# Fitting a nanobody to a helix and a strand edge

How does a binder grip a surface where acidic side chains, aromatic rings and bare backbone sit side by side? Charges and backbone groups need partners to replace the water they lose, while rings favor nonpolar cover. That is the problem posed by this site on an archaeal Lrp/AsnC family transcriptional regulator.

The target: MITCYVLINVESKHEEQVFKELYALKEVEGIQEVFGQYDIIIKTSAENITTLRKQVIEKIRGVRGVLHSTTLITAEGGR

The starting nanobody: QVKLEESGGGLVQAGGSLRLSCAASERAFRTNPMAWFRQAPGAEREFVAVIMAKTKVTYYADSVKGRFTISRDNAKVTVYLQMNNLKREDTAVYFCAVILGVPPEIRAEDADYWGQGTQVTVSS

Modelled complex:
């Protein structure tokens, strides 16, 4: 399993709706609001990098109101 | 270190109401989800409710949905749990907690910081 964190920017006035929709996705293992450059951090995992990228594009970026996302893959040896 | 102080527990008759308060350090409160958990005698701590810091979105355990309301007051740096229509099975020590990342099913191991707890006892 490869774990990543997805940093998300949300369209203005869609914050609550985006949070709720992301939280409801089975692919989302954890969700956190942040202040600053980004609005939301999501923890997600997949079997390999190809599956992970597809999962991010189809599920996470597919939520209406997600403007941008940046994916950070966990370094091996960290949990 | 994060400091969390619960208050408002006590003895109440079944069907009654009680409001719990949790005073928090500003840093812990302002930026983090705040949650309530409870632990009945001989049981594990179980999730009760959570409220997000930014959006204020809330989630509840099925057992308390419709009866309990979590809220937060940024000016007082305090989170509340309003408990209505209390039942004997609500008898427990109630704990205030901070959760940094919120998983789909919230369990005690997901909480990062805890208060000391306040006892709620519901009599028949």
């Amino acid at each position: 399993m490869i774990t990543c964190y997805v940093l998300i920017n949300v369209e203005s006035k869609h914050e609550e709706q985006v949070f709720k929709e992301l939280y409801a996705l089975k692919e989302v293992e954890g969700i956190q609001e942040v202040f600053g450059q980004y609005d939301i951090i999501i923890k997600t995992s997949a079997e390999n990098i190809t599956t992970l990228r597809k999962q991010v594009i189809e599920k996470i970026r597919g939520v209406r109101g997600v403007l941008h996302s940046t994916t950070l893959i966990t370094a091996e040896g960290g949990r | 270190q994060v400091k969390l102080e619960e208050s408002g527990g006590g003895l109440v008759q079944a069907g009654g109401s009680l409001r719990l308060s949790c005073a928090a350090s500003e840093r812990a409160f302002r930026t983090n989800p705040m949650a309530w958990f409870r632990q009945a005698p001989g049981a594990e701590r179980e999730f009760v409710a959570v409220i997000m810091a930014k959006t204020k979105v809330t989630y509840y355990a099925d057992s308390v949905k419709g009866r309990f309301t979590i809220s937060r007051d940024n000016a007082k740096v305090t989170v509340y749990l309003q408990m209505n229509n209390l039942k004997r099975e609500d008898t427990a020590v109630y704990f205030c907690a901070v959760i940094l990342g919120v998983p789909p099913e919230i369990r005690a191991e997901d909480a990062d910081y805890w208060g000391q707890g306040t006892q709620v006892t519901v009599s028949s």

Residues are numbered sequentially along each chain, without an antibody numbering scheme. Every structure and outcome here is computed, and none is measured in the lab.

A target helix presents Glu15, Glu16, Phe19, Lys20 and Tyr23, and a nearby strand runs from Glu29 to Glu33. The nanobody's CDR2 and CDR3 loops each reach both, while CDR1 touches the target's Phe35.

## 1. L100P

The binder's Leu100, in CDR3, hydrogen bonds through its backbone to the target's Gln32. What does L100P do to affinity?

It leaves predicted affinity about unchanged, so the starting design stays. Proline keeps the backbone bond, suggesting that the leucine side chain contributes little.

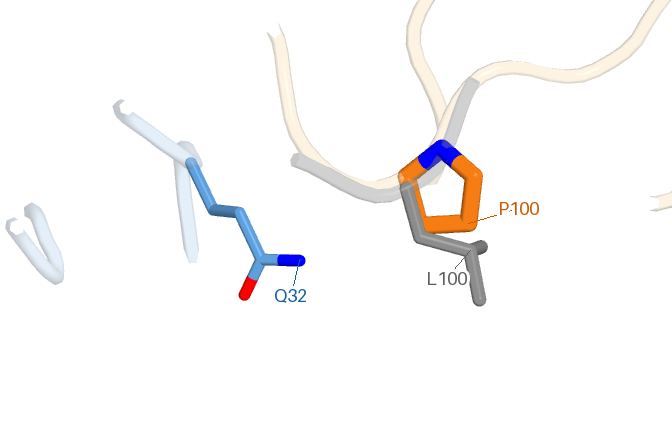
L100P beside the target's Gln32, with the old side chain in gray, the new one in orange and target residues in blue. Each close-up shows one of several predicted models, with close polar atoms joined by dashes; the description keeps to bonds found in a majority of the models.

## 2. G101M

Gly101, in CDR3, only grazes the target's Ile31 and Gln32. Does G101M at least match the starting design?

Yes, and it surpasses it in the prediction, becoming the best design so far. Methionine lies against the target's Gly30, Ile31 and Gln32, and the binder's Asn32 and Pro33 also pick up contacts with Gln32. A flexible, nonpolar side chain probably covers strand surface that glycine leaves bare.

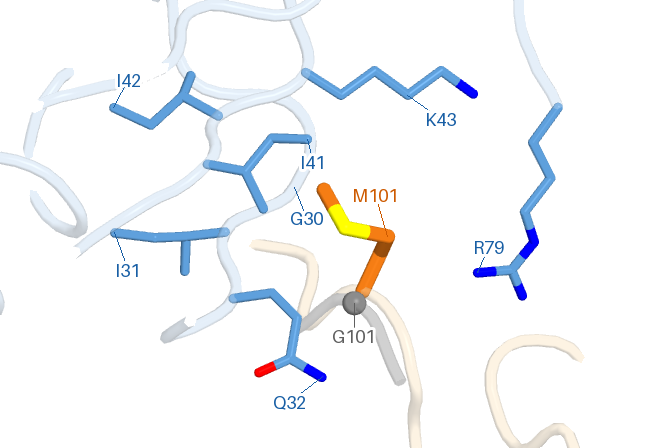
G101M with target residues including Gly30, Ile31 and Gln32.

## 3. P33L, M101L and I106L

The binder's Pro33, in CDR1, rests on the target's Gln32. In CDR3, Met101 covers the strand and Ile106 brushes the target's Tyr23. What happens if all three become leucine?

Predicted binding gets far weaker, and the mutations are dropped. The mutant has no reliable modelled placement on the target, so there are no contacts to interpret, and no single mutation can be blamed.

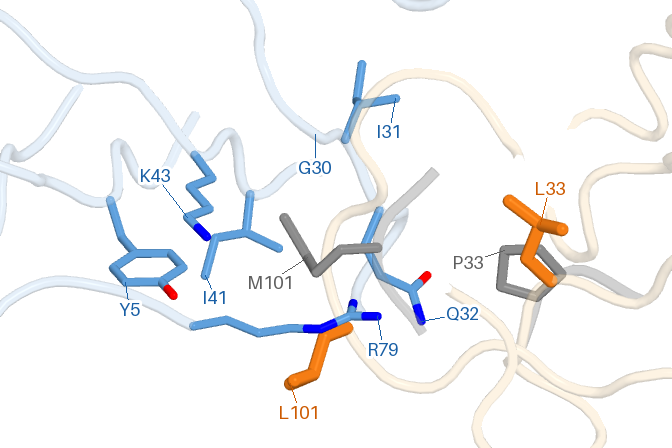
M101L and P33L, laid onto the earlier design's pose, near the target's Gly30, Ile31 and Gln32.

## 4. T31I

The binder's Thr31, in CDR1, sits against the target's Phe35. Is T31I a gain or a loss?

Seemingly neither: the prediction is a wash, and threonine stays. Isoleucine also touches the ring, while the binder's Asn32 and Pro33 let go of the target's Gln32. A greasier side chain brings no evident net benefit.

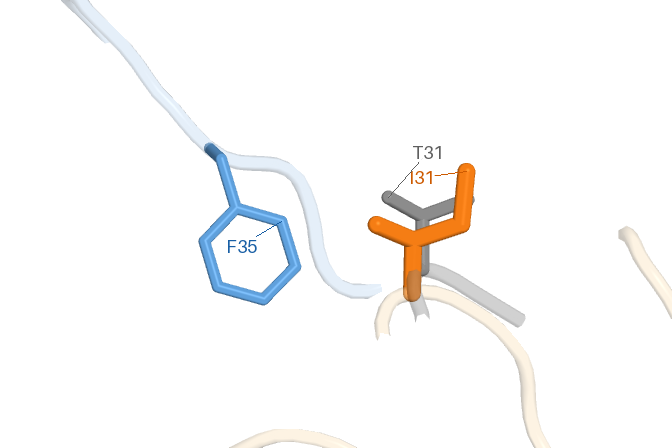
T31I beside the target's Phe35.

## 5. A53G, V57I and P104K

In CDR2, Ala53 makes a backbone hydrogen bond to the target's Glu33, and Val57 lies on its Glu16, Phe19 and Lys20. In CDR3, Pro104 bonds through its backbone to the target's Tyr23 and touches Glu29. True or false: A53G, V57I and P104K together cost some binding.

False. Predicted binding improves, and all three are carried forward. Gly53 and Ile57 keep their predecessors' partners. Lys104 hydrogen bonds to the target's backbone at Tyr23, Ala24 and Leu25, packs against Tyr23, Val28 and Glu29, and pairs backbones with Glu29. The binder's Met101 reaches the target's Tyr5, while its Met52 leaves the target's Glu33.

An amine suits the free carbonyls at a helix end, but this mutant cannot show which mutation earns the gain.

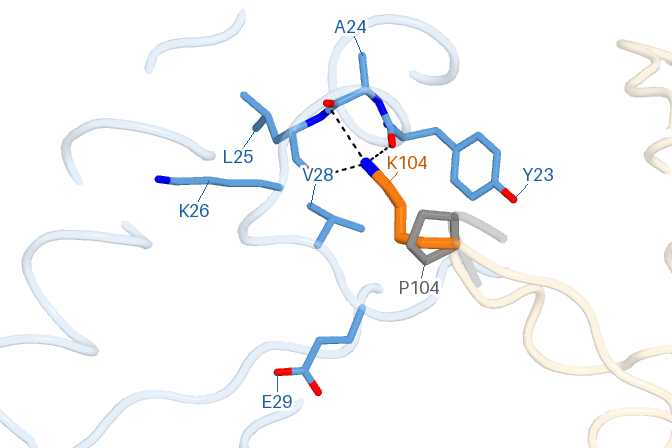
P104K with the target's Tyr23, Ala24, Leu25, Val28 and Glu29.

## 6. P103V

Pro103, in CDR3, hydrogen bonds through its backbone to the target's Tyr23. What does P103V do to affinity?

It lowers predicted affinity, so proline stays. Valine keeps the bond, but the neighboring Lys104 loses the target's Ala24 and Val28. Proline's ring restricts the backbone and may hold this loop in a shape that fits.

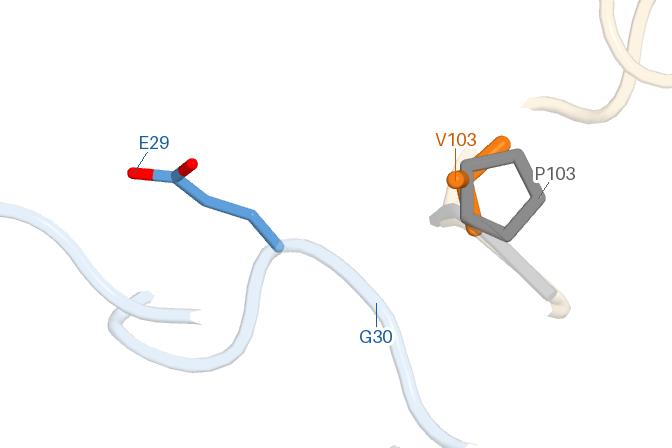
P103V near the target's Glu29 and Gly30.

## 7. T31S

The binder's Thr31 still touches the target's Phe35. Does T31S at least equal the best design so far?

Yes, it roughly matches it in the prediction, and threonine is kept. Serine also reaches the ring. With isoleucine and serine both tolerated, this contact seems undemanding.

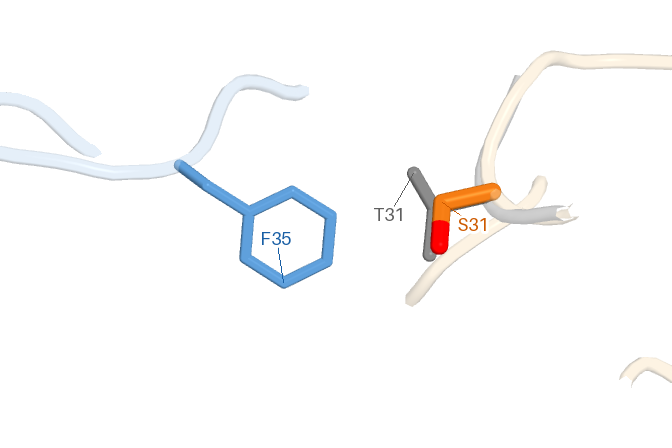
T31S beside the target's Phe35.

## 8. P103E

The binder's Pro103 has its backbone bond to the target's Tyr23. What happens with P103E?

Predicted binding gets much weaker, and the mutant is set aside. Glutamate keeps that bond and adds a salt bridge to the target's Lys43. The binder's Lys104 shifts, losing Ala24 and trading its packing on Val28 for a hydrogen bond to that residue's backbone.

The salt bridge apparently cannot make up for losing proline. A negative charge near the target's Glu29 may add to the cost.

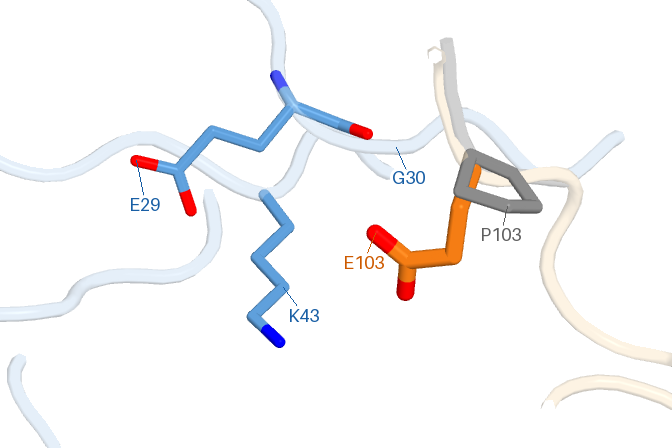
P103E with the target's Glu29, Gly30 and Lys43.

## 9. L100K

The binder's Leu100 bonds to the target's Gln32 through its backbone. Is L100K a gain or a loss?

Seemingly a gain, by the prediction, and it joins the best design so far. Lysine makes only glancing contact with the target's Ile31 and Gln32, and the backbone bond is gone, so contacts do not explain the result. A positive charge may suit this acidic neighborhood in a way that neutral leucine and proline do not.

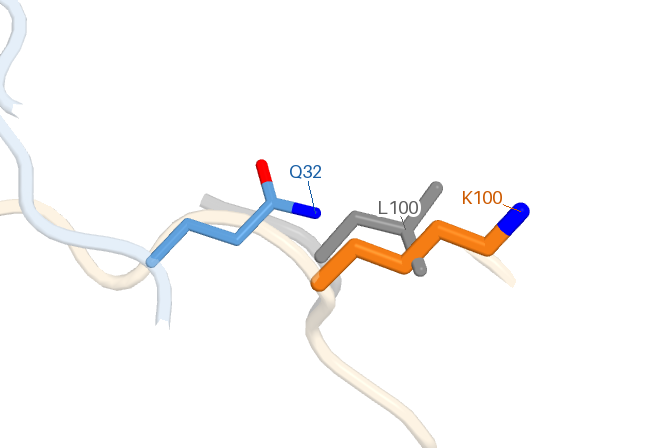
L100K near the target's Gln32.

## 10. T55F, I57L and P103E

In CDR2, Thr55 touches the target's Glu15 and bonds to Glu33 through both backbone and hydroxyl, while Ile57 covers Glu16, Phe19 and Lys20. The binder's Pro103 bonds to Tyr23. True or false: T55F, I57L and P103E together cost binding.

True. The predicted loss is large, and none is kept. Phe55 adds packing on the target's Phe19 and Ile40 but has no hydroxyl for Glu33. Leu57 loses Glu16, Glu103 keeps only its backbone bond, and the binder's Met101 leaves the target's Lys43. P103E is very costly alone, so the CDR2 mutations cannot be judged separately.

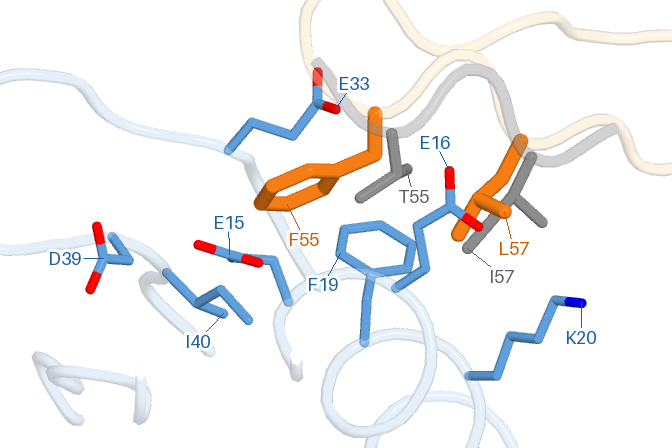
T55F and I57L with the target's Glu15, Glu16, Phe19, Lys20, Glu33 and Ile40.

## 11. E109S

Glu109, in CDR3, has no lasting contact with the target. What does E109S do to affinity?

Predicted affinity stays about the same, and glutamate remains. Serine makes no lasting contact either. Removing a negative charge this far from the target seems to matter little.

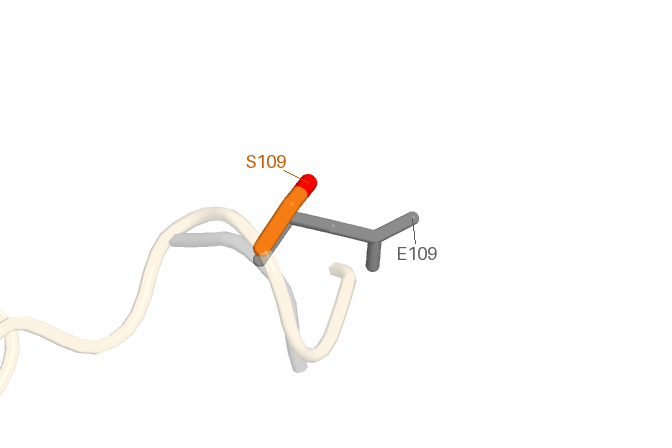
E109S, with no target residue close enough to be drawn.

## 12. T31A, P103A and K104T

The binder's Thr31 touches the target's Phe35, and Pro103 bonds to Tyr23. Its Lys104 packs on Tyr23 and bonds to the target's backbone at Tyr23, Leu25 and Glu29. Does a mutant with T31A, P103A and K104T equal the best design so far?

No, it falls far short in the prediction and is discarded. Ala31 and Ala103 keep the old contacts, but Thr104 retains only the packing on Tyr23. Losing the lysine's bonds may matter, though the earlier mutants at 103 make the missing proline a likely contributor.

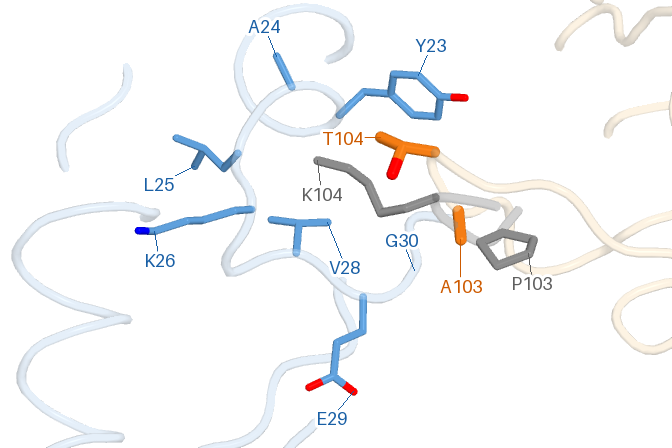
K104T and P103A with the target's Tyr23, Leu25, Glu29 and Gly30.

## 13. T31F, Y59T and P103A

Tyr59, in CDR2, leans on the target's Tyr23, which also bonds to the binder's Pro103. The binder's Thr31 meets Phe35. What happens with T31F, Y59T and P103A?

Predicted binding weakens sharply, and the mutations are left behind. Phe31 and Ala103 keep the old contacts and the binder's Met52 regains the target's Glu33, but the short Thr59 hardly reaches Tyr23. That lost contact and a looser CDR3 are both plausible causes.

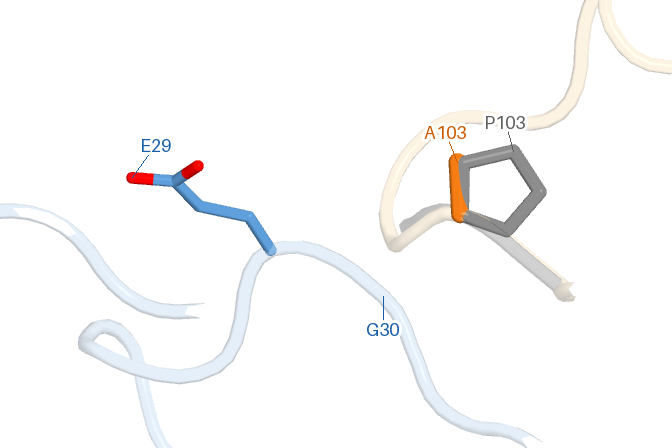
P103A near the target's Glu29 and Gly30.

## 14. P33A

The binder's Pro33, in CDR1, no longer touches the target consistently. Is P33A a gain or a loss?

Seemingly a gain: predicted binding improves, and this becomes the best design so far. Alanine has no consistent contact either. Elsewhere, the binder's Lys54 gains a salt bridge to the target's Asp39, while Lys104 loses its backbone pairing with Glu29. The effect is probably indirect, perhaps a small change in how the loops settle.

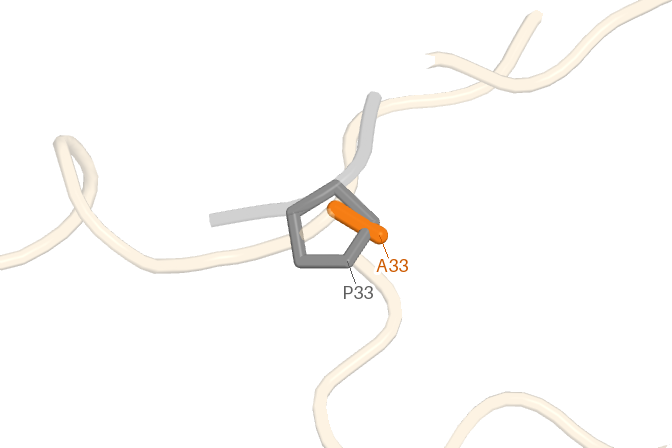
P33A, with no target residue near enough to be drawn.

## 15. K104P

The binder's Lys104 packs on the target's Tyr23 and bonds to the backbone of Tyr23 and Leu25. True or false: restoring proline with K104P costs binding.

False. Predicted binding is retained at about the same level, and lysine stays. Proline gives up those contacts and rests on the target's Glu29, while the binder's Lys54 adds packing on Val34. The lysine's bonds look dispensable here, perhaps because proline's rigidity compensates, which cautions against crediting P104K for the gain in mutant 5.

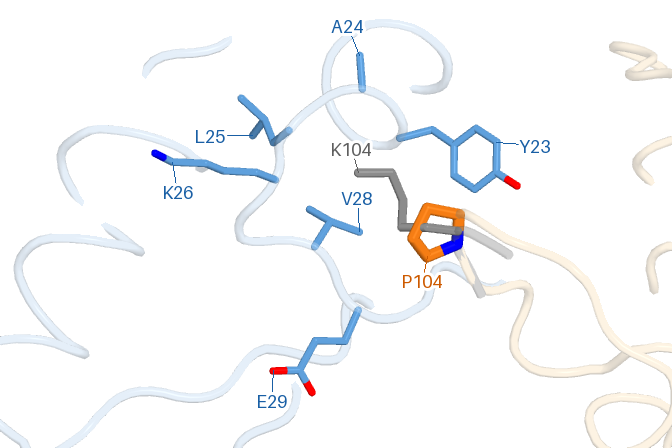
K104P with the target's Tyr23, Leu25 and Glu29.

## 16. Y59Q

The binder's Tyr59 lies against the target's Tyr23. What does Y59Q do to affinity?

It leaves predicted affinity essentially unchanged, so tyrosine is kept. Glutamine replaces the packing with a hydrogen bond to Tyr23. A tyrosine offers both a ring and a hydroxyl, and engaging either seems to serve.

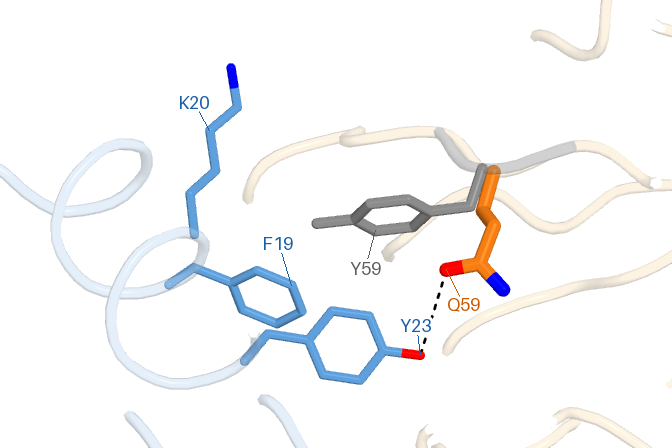
Y59Q with the target's Phe19, Lys20 and Tyr23.

## What this target wants

The best design overall is mutant 14, which carries P33A, A53G, V57I, L100K, G101M and P104K. It is predicted to bind far better than the start, with a confidently modelled interface.

Its sequence: QVKLEESGGGLVQAGGSLRLSCAASERAFRTNAMAWFRQAPGAEREFVAVIMGKTKITYYADSVKGRFTISRDNAKVTVYLQMNNLKREDTAVYFCAVIKMVPKEIRAEDADYWGQGTQVTVSS

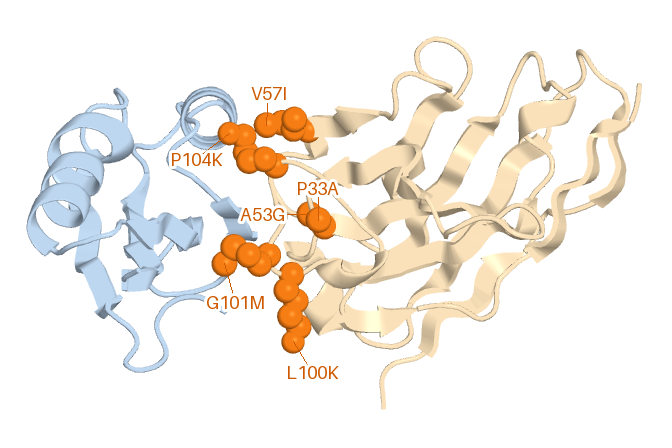
The final complex, with the target in pale blue, the binder in pale orange and side chains that differ from the start as orange spheres.

In CDR2, the predictions favor polar partners for the target's acids and nonpolar cover for its helix. Binder residues 53 to 55 bond to Glu33 through their backbones, Thr55 adds a hydroxyl, and Lys54 pairs with Asp39. Met52 and Ile57 cover Phe19. None of these is mutated alone, so their importance is inferred from the structure. Position 59 can meet the target's Tyr23 with a ring or a long polar side chain.

In CDR3, the predictions favor lysine at 100, methionine at 101 lying across the strand, and proline at 103. Val102 pairs backbones with the target's Ile31 and packs on Tyr23, and position 104 accepts lysine or proline. In CDR1, alanine is preferred to proline at 33, while 31 tolerates threonine, serine or isoleucine.

The clearest thing to avoid is replacing Pro103, especially with glutamate. Every mutant lacking that proline is predicted to bind more weakly, even one that gains a salt bridge.